Designing a minibinder against Topors

An isoleucine flanked by a proline and a cysteine offers a nonpolar foothold on a loop of the E3 ubiquitin-protein ligase Topors from Percomorphaceae. The design set against it is a 93-residue minibinder that meets the target with two helices. All structures and binding outcomes here are computer predictions, and none has been measured.

Target sequence: MSAIKVALQHSPKGGRHKTSKAMSAEVSPDSKCPICLDVFHNMSYLDRCLHKFCFRCILEWSKNKPECPLCKQPFRSIYHINSIYH

Starting binder: SLRNLLQELKQEEQQLETNLDLNEFQLKMLRRKLKRLKKSPDANSKKTRIRIRATRRKIKITRRRIKKVREDISEVKEDIRIVKALIRLQQQN

This is the structural model for those sequences.
């Protein structure tokens, strides 16, 4: 009986948790690491999802769980971006 | 249907848990950076003081984000509990 009243309280908030996703995670621009929120140092990317991080940041993250911090897709390899110019 | 709603809520909870994990790790790394900056021989330089202030601001923002995400997770978990109970009542009929 009381569960119906609680369900009604939640139904009108159809997009409620989309806003918490946007508010929860700072959106990192292409030039900044999602972990440290600074410019990339030794930019690296993951082998499957290709998301980019500082090498040190993703290495430290991977010690606990070899999953992408952004999408949770498992990875086995961390690749350096060898584009050092200009 | 109640089962569709349950699946949507579980997906939302998973997304929130992913965001929480990243924010908690960001906080850990920011605290390490702050400790390192404070131990630096040039901790009193203008450049280092600016970096310390910026790091403290990021820590404060990240802590607020973690609090909000934890509140949202608690809310979604309660919604899941309620929907599971409604499904059980439906099945008893």
């Amino acid at each position: 009986m009381s569960a119906i009243k609680v369900a009604l309280q939640h139904s009108p908030k159809g997009g409620r948790h989309k806003t918490s996703k946007a508010m929860s995670a700072e959106v990192s621009p292409d030039s900044k690491c999602p972990i440290c929120l600074d410019v990339f140092h030794n930019m690296s990317y993951l082998d499957r999802c290709l998301h980019k991080f500082c090498f040190r940041c993703i290495l430290e993250w991977s010690k606990n769980k070899p999953e992408c911090p952004l999408c949770k897709q498992p990875f086995r390899s961390i690749y350096h971006i060898n584009s050092i110019y200009h | 249907s109640l089962r569709n709603l349950l699946q949507e809520l579980k997906q939302e909870e998973q997304q929130l848990e992913t965001n929480l994990d990243l924010n908690e790790f960001q906080l850990k790394m920011l605290r390490r950076k702050l400790k390192r900056l404070k131990k630096s021989p040039d901790a009193n330089s203008k450049k280092t003081r600016i970096r310390i202030r910026a790091t403290r601001r990021k820590i404060k923002i990240t802590r607020r984000r973690i609090k909000k995400v934890r509140e949202d997770i608690s809310e979604v978990k309660e919604d899941i509990r309620i929907v599971k109970a409604l499904i059980r009542l439906q099945q008893q009929n």

At the outset, binder L22, F25 and Q26 on the first helix gather around that isoleucine, target I35. Binder D21, R32 and K33 form salt bridges with target K72, E60 and D38, respectively. Substitutions are always in the binder, and each variant is compared with the parent sequence, meaning the best design so far.

What does L22R/R65L/V76R/D79F do to the starting design? It is predicted to bind far more weakly, and the variant cannot be placed reliably on the target. Binder L22 loses a nonpolar side chain that suits target I35, while R65L removes the charge that pairs with target E26. Either could be costly. Binder V76 and D79 have little or no contact to lose.

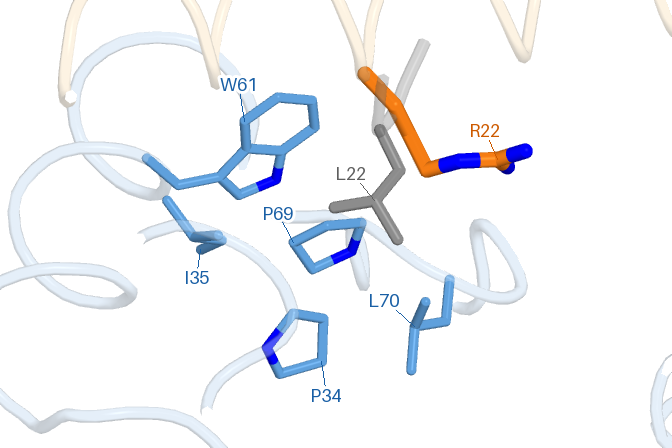
L22R is shown near target P34, I35 and W61, with the old side chain gray, the new one orange and target residues blue. The close-ups each come from a single predicted structure, whose polar contacts are dashed; a bond that most other predictions lack is treated as absent in the text.

How does E12N/L16M/N23D/V69I fare? It is computed to be unfavorable, with no dependable pose. In the parent sequence, binder N23 only grazes target A25, and the other positions have no lasting contact, so the contacts do not explain the decline.

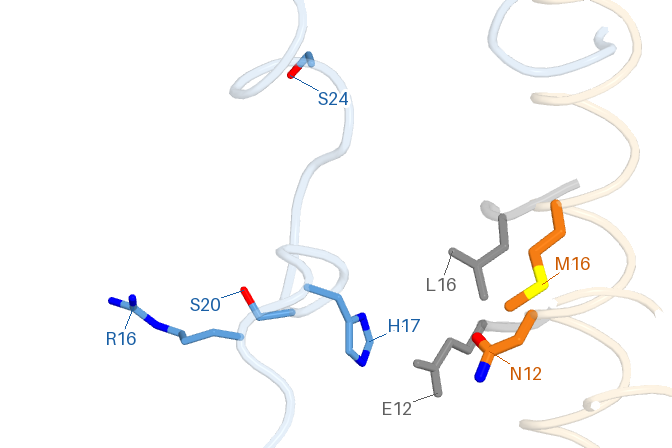
E12N and L16M are shown with target R16, H17, S20 and S24.

What about N19D/L22M/N23A/D79S? This variant is predicted to bind worse, and its placement is uncertain. Binder N19, which rests against target S24, acquires a charge, and the branched leucine against target I35 becomes a more flexible methionine. Either may loosen the fit, though the changes at the marginal N23 and D79 cannot be excluded.

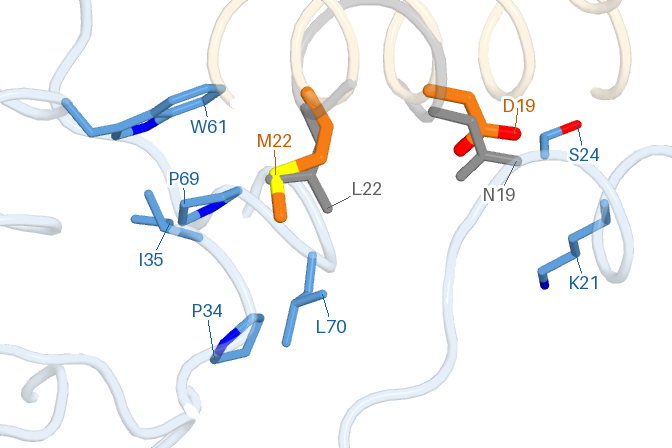
L22M and N19D, laid onto the earlier design's pose, are shown with target S24, P34 and I35.

What follows from Q11R/L16I/K68R/L86M? The set is predicted to boost binding and becomes the parent sequence. The binder shifts, and its new I16 meets target S20. Binder R68 brushes target T19 where K68 lay against M23, M86 gives up the leucine's contact with target A3, and R11 stays clear of the target.

Elsewhere, binder N19 reaches target M23, binder D72 reaches target R16, and binder D21 adds a salt bridge to target K65, while binder R65 no longer lies against target E26. The gain may come from this reseating, but no single substitution can be credited.

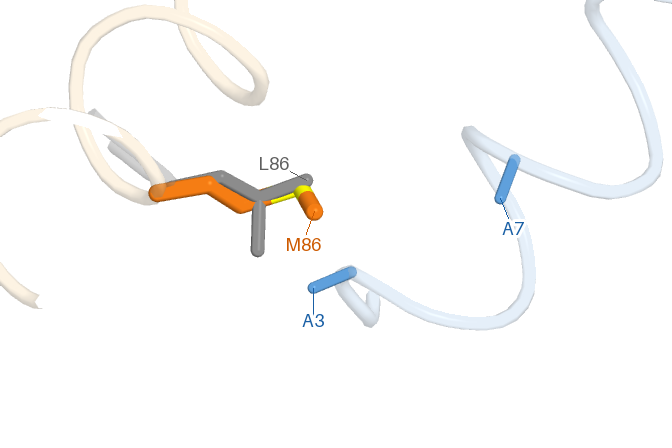
L86M is shown with target A3 and A7.

What is the effect of L9F/V69A? The pair is predicted to be advantageous and is carried forward. Binder L9 has no lasting contact, whereas the larger F9 just reaches target H10, a plausible partner for an aromatic ring. Position 69 stays off the target before and after. So faint a new contact leaves the cause uncertain.

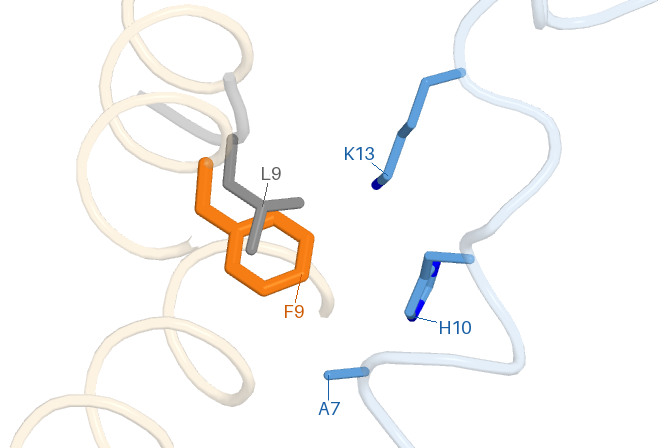
L9F is shown with target A7, H10 and K13.

How does the interface respond to M29R? This substitution alone is predicted to be severely damaging, leaving no reliable pose. Binder M29 lies against target E60, so arginine might seem to offer a salt bridge. But the position is also near target I35 and C36, and a bulky charged group probably suits that nonpolar patch poorly.

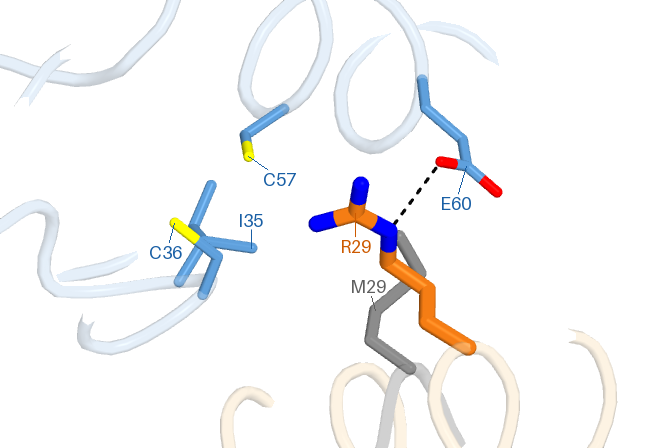
M29R is shown with target I35, C36, C57 and E60.

Does I61V make a difference? It is predicted to be tolerated, with essentially no change, and the parent sequence stays. Neither side chain holds a contact from this spot on the second helix, which is consistent with one methyl group mattering little.

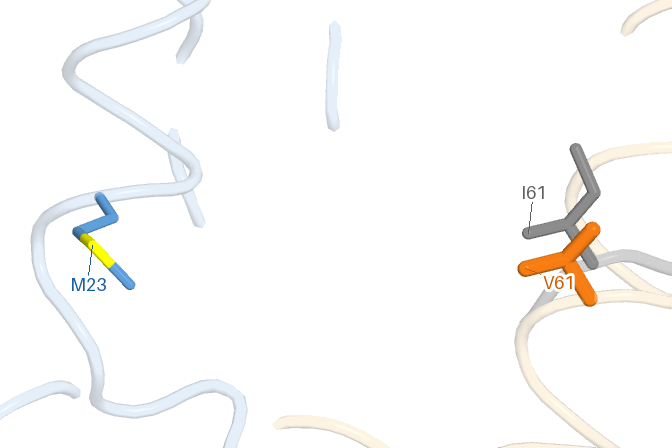
I61V is shown with target M23.

What happens with E12S/D21N/F25L/E75Y? It is predicted to diminish binding sharply, and the pose becomes uncertain. Binder D21 loses the charge that pairs with target K65 and K72. Binder F25 loses the ring that spans target I35, E60 and W61. These look more consequential than the changes at E12, which has no steady partner here, and E75, which only skims target H10.

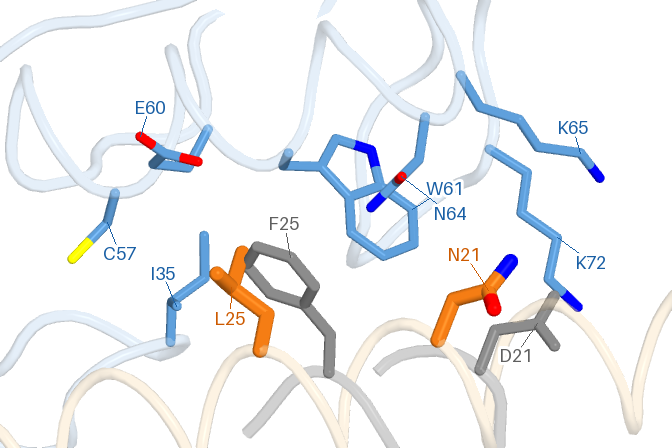
F25L and D21N are shown with target I35, E60, W61, K65 and K72.

And T18E/F25L? This variant is predicted to bind much worse, again without a trustworthy pose. Binder T18 lies against target K72, where a glutamate could in principle form a salt bridge. Binder D21 is intact this time, so suspicion falls on the shared F25L, as leucine may be too small to bridge target I35 and W61. T18E could also contribute.

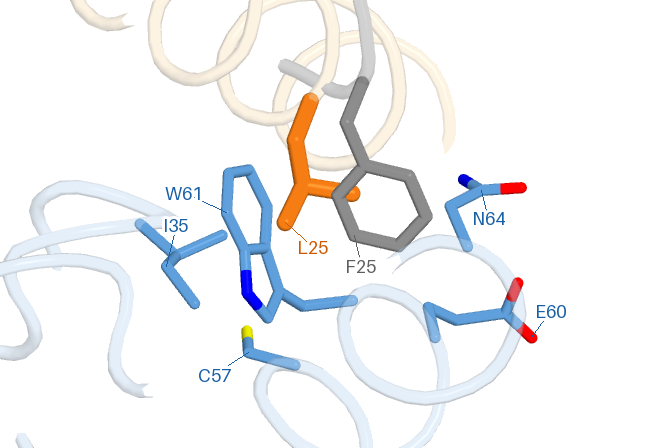
F25L is shown with target I35, C57, E60 and W61.

What does L30F bring? It is predicted to bind more tightly and joins the parent sequence. Binder L30 has no steady contact, but the phenylalanine settles against target C36 and L37, probably covering nonpolar surface that leucine cannot reach.

Other contacts adjust. Binder Q26 gains a hydrogen bond to the backbone of target I35 while leaving L37, binder T18 meets target L70, and binder F9 sits more fully against target H10. Binder M29 and R32 both let go of target E60, which suggests that the R32 salt bridge is dispensable.

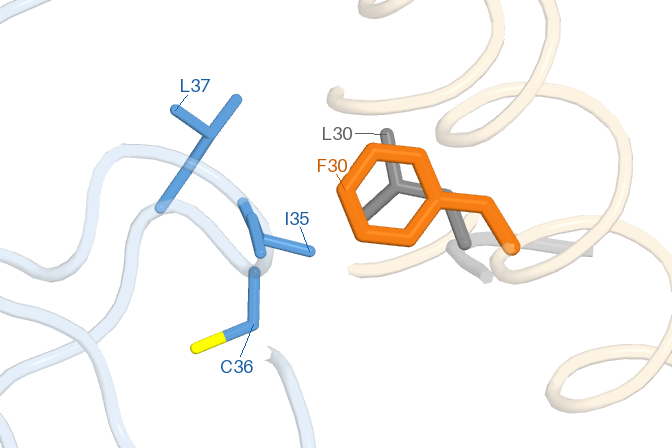
L30F is shown with target I35, C36 and L37.

Where does E12Q/R68T lead? It is computed to be roughly neutral and is not kept. By now binder E12 forms a salt bridge with target R16, and binder R68 rests on target T19. Neither replacement keeps its contact. The pose shifts, separating binder F9 from target H10 and binder D72 and V76 from target R16. This side of the interface appears forgiving.

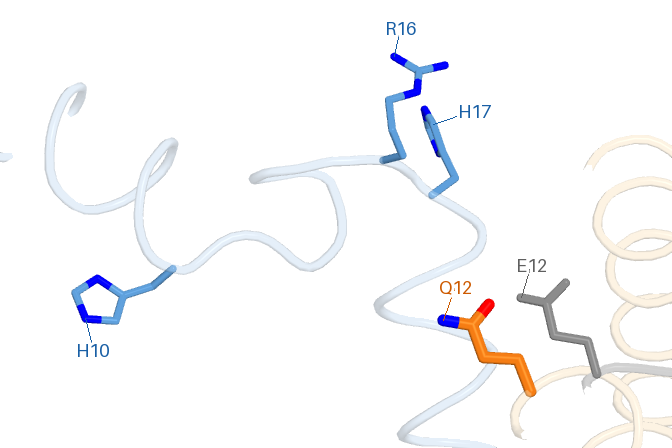
E12Q is shown with target H10, R16 and H17.

How is L5Q/F25M/M29G/E78K received? It is computed to be strongly unfavorable, with no pose that can be trusted. Methionine lacks the broad ring of binder F25. Glycine removes the M29 side chain, now lying against target I35 and C36, and may also destabilize the helix. Binder L5 and E78 have no steady partners, so the thinned nonpolar cluster is the likelier cause.

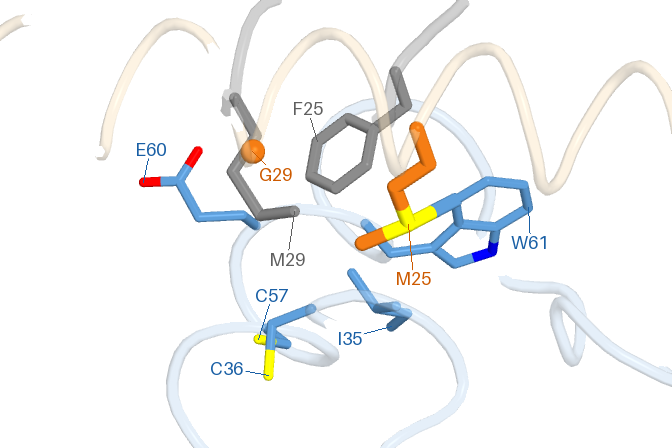
F25M and M29G are shown with target I35, C36, E60 and W61.

What comes of D21L/L22V/F30W/R65Y? Binding is predicted to be far weaker, and the placement is unresolved. Leucine cannot keep binder D21's salt bridge to target K72, valine shortens the reach toward target I35, and tryptophan may be too large against target C36 and L37. Binder R65 only brushes L37 beforehand. These effects cannot be separated.

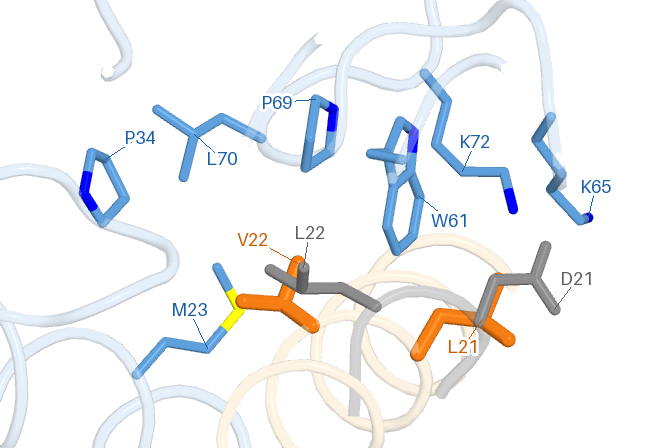
L22V and D21L are shown with target P34, W61, L70 and K72.

Does D72Y change anything? It is predicted to bind about as well, and the parent sequence is retained. Binder D72 lies against target R16, but tyrosine finds no lasting partner, and binder V76 also slips away from R16. These contacts again seem to contribute little.

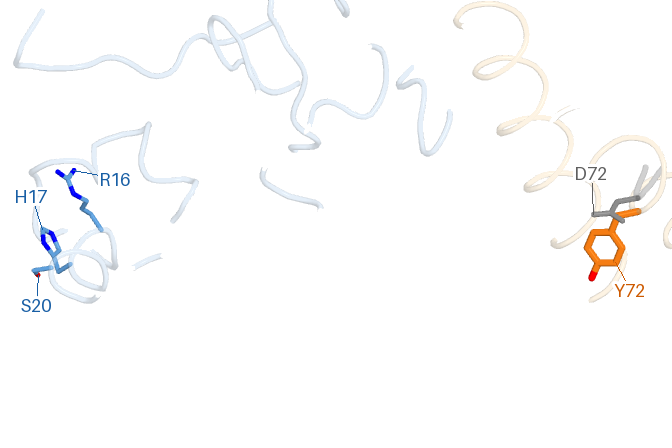
D72Y is shown with target R16, H17 and S20.

What results from F25M/M29R/R32F/E75N? It is predicted to be highly damaging, and no dependable pose emerges. M29R, already unfavorable alone in an earlier parent sequence, puts a charge beside target I35 and C36, while F25M removes the ring next to target W61. Binder E75 also has a contact with target R16 at stake, whereas binder R32 has none.

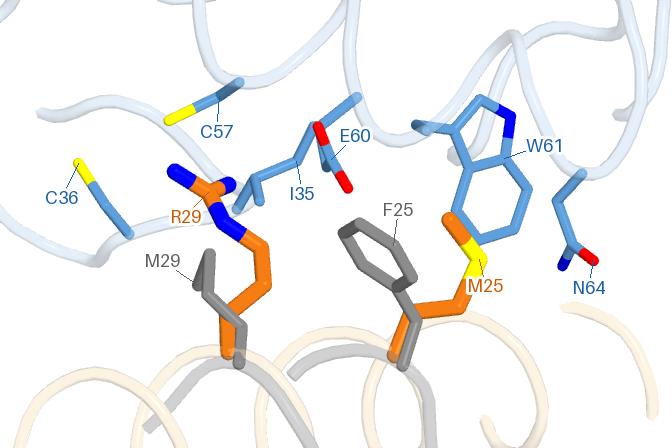
F25M and M29R, laid onto the earlier design's pose, are shown with target I35, C36, E60 and W61.

How does E12H/L22D compare? It is predicted to diminish binding greatly, leaving the pose undetermined. Histidine gives up the negative charge that pairs binder E12 with target R16, but that salt bridge was also lost in the tolerated E12Q/R68T. The likelier cause is L22D, which sets a short, charged side chain against nonpolar target I35.

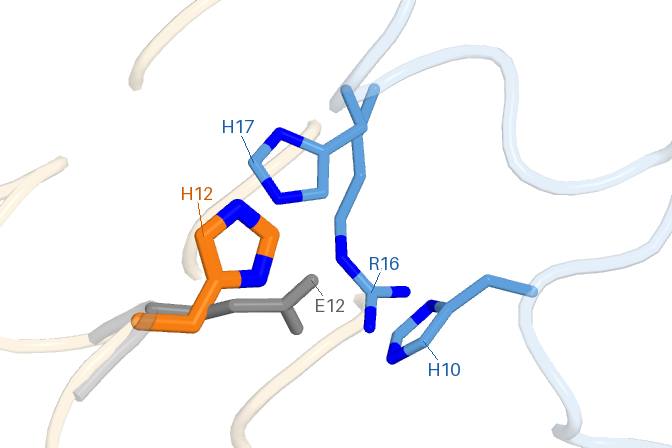
E12H, laid onto the earlier design's pose, is shown with target H10, R16 and H17.

The best design overall carries L9F/Q11R/L16I/L30F/K68R/V69A/L86M. It is predicted to bind far better than the starting design, and its interface is modelled with confidence.

Final binder: SLRNLLQEFKREEQQIETNLDLNEFQLKMFRRKLKRLKKSPDANSKKTRIRIRATRRKIKITRRRIKRAREDISEVKEDIRIVKAMIRLQQQN

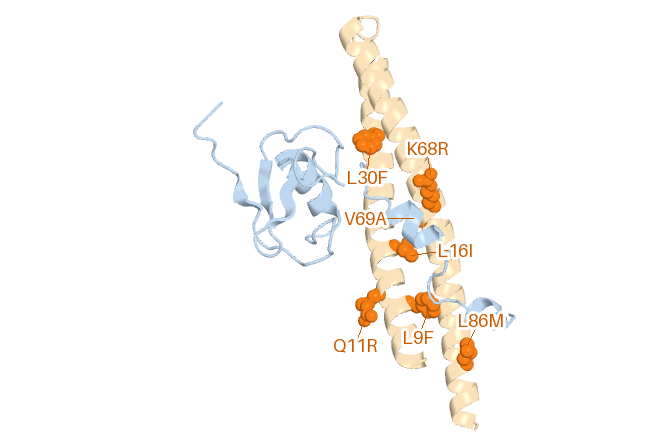
The whole final complex is shown with the target pale blue, the binder pale orange and the side chains that differ from the start as orange spheres.

The predictions favor a nonpolar face on the first helix, covering the target loop from P34 to L37 and reaching W61. That means leucine at binder position 22, phenylalanine at 25, methionine at 29 and phenylalanine at 30. Single substitutions support the choices at 29 and 30. Every variant altering 22 or 25 is predicted to bind worse, though each has other changes too.

Around this core, the modelled interface uses binder Q26 to hydrogen bond with the backbone of target P34 and I35, and an acidic D21 to pair with target K72. Binder K58 bonds to the backbone of target C36 and pairs with target D38, although neither it nor Q26 was varied. Contacts with target H10, R16 and T19 appear more negotiable. Above all, the predictions favor keeping charges out of the cluster around target I35 and leaving its large nonpolar side chains intact.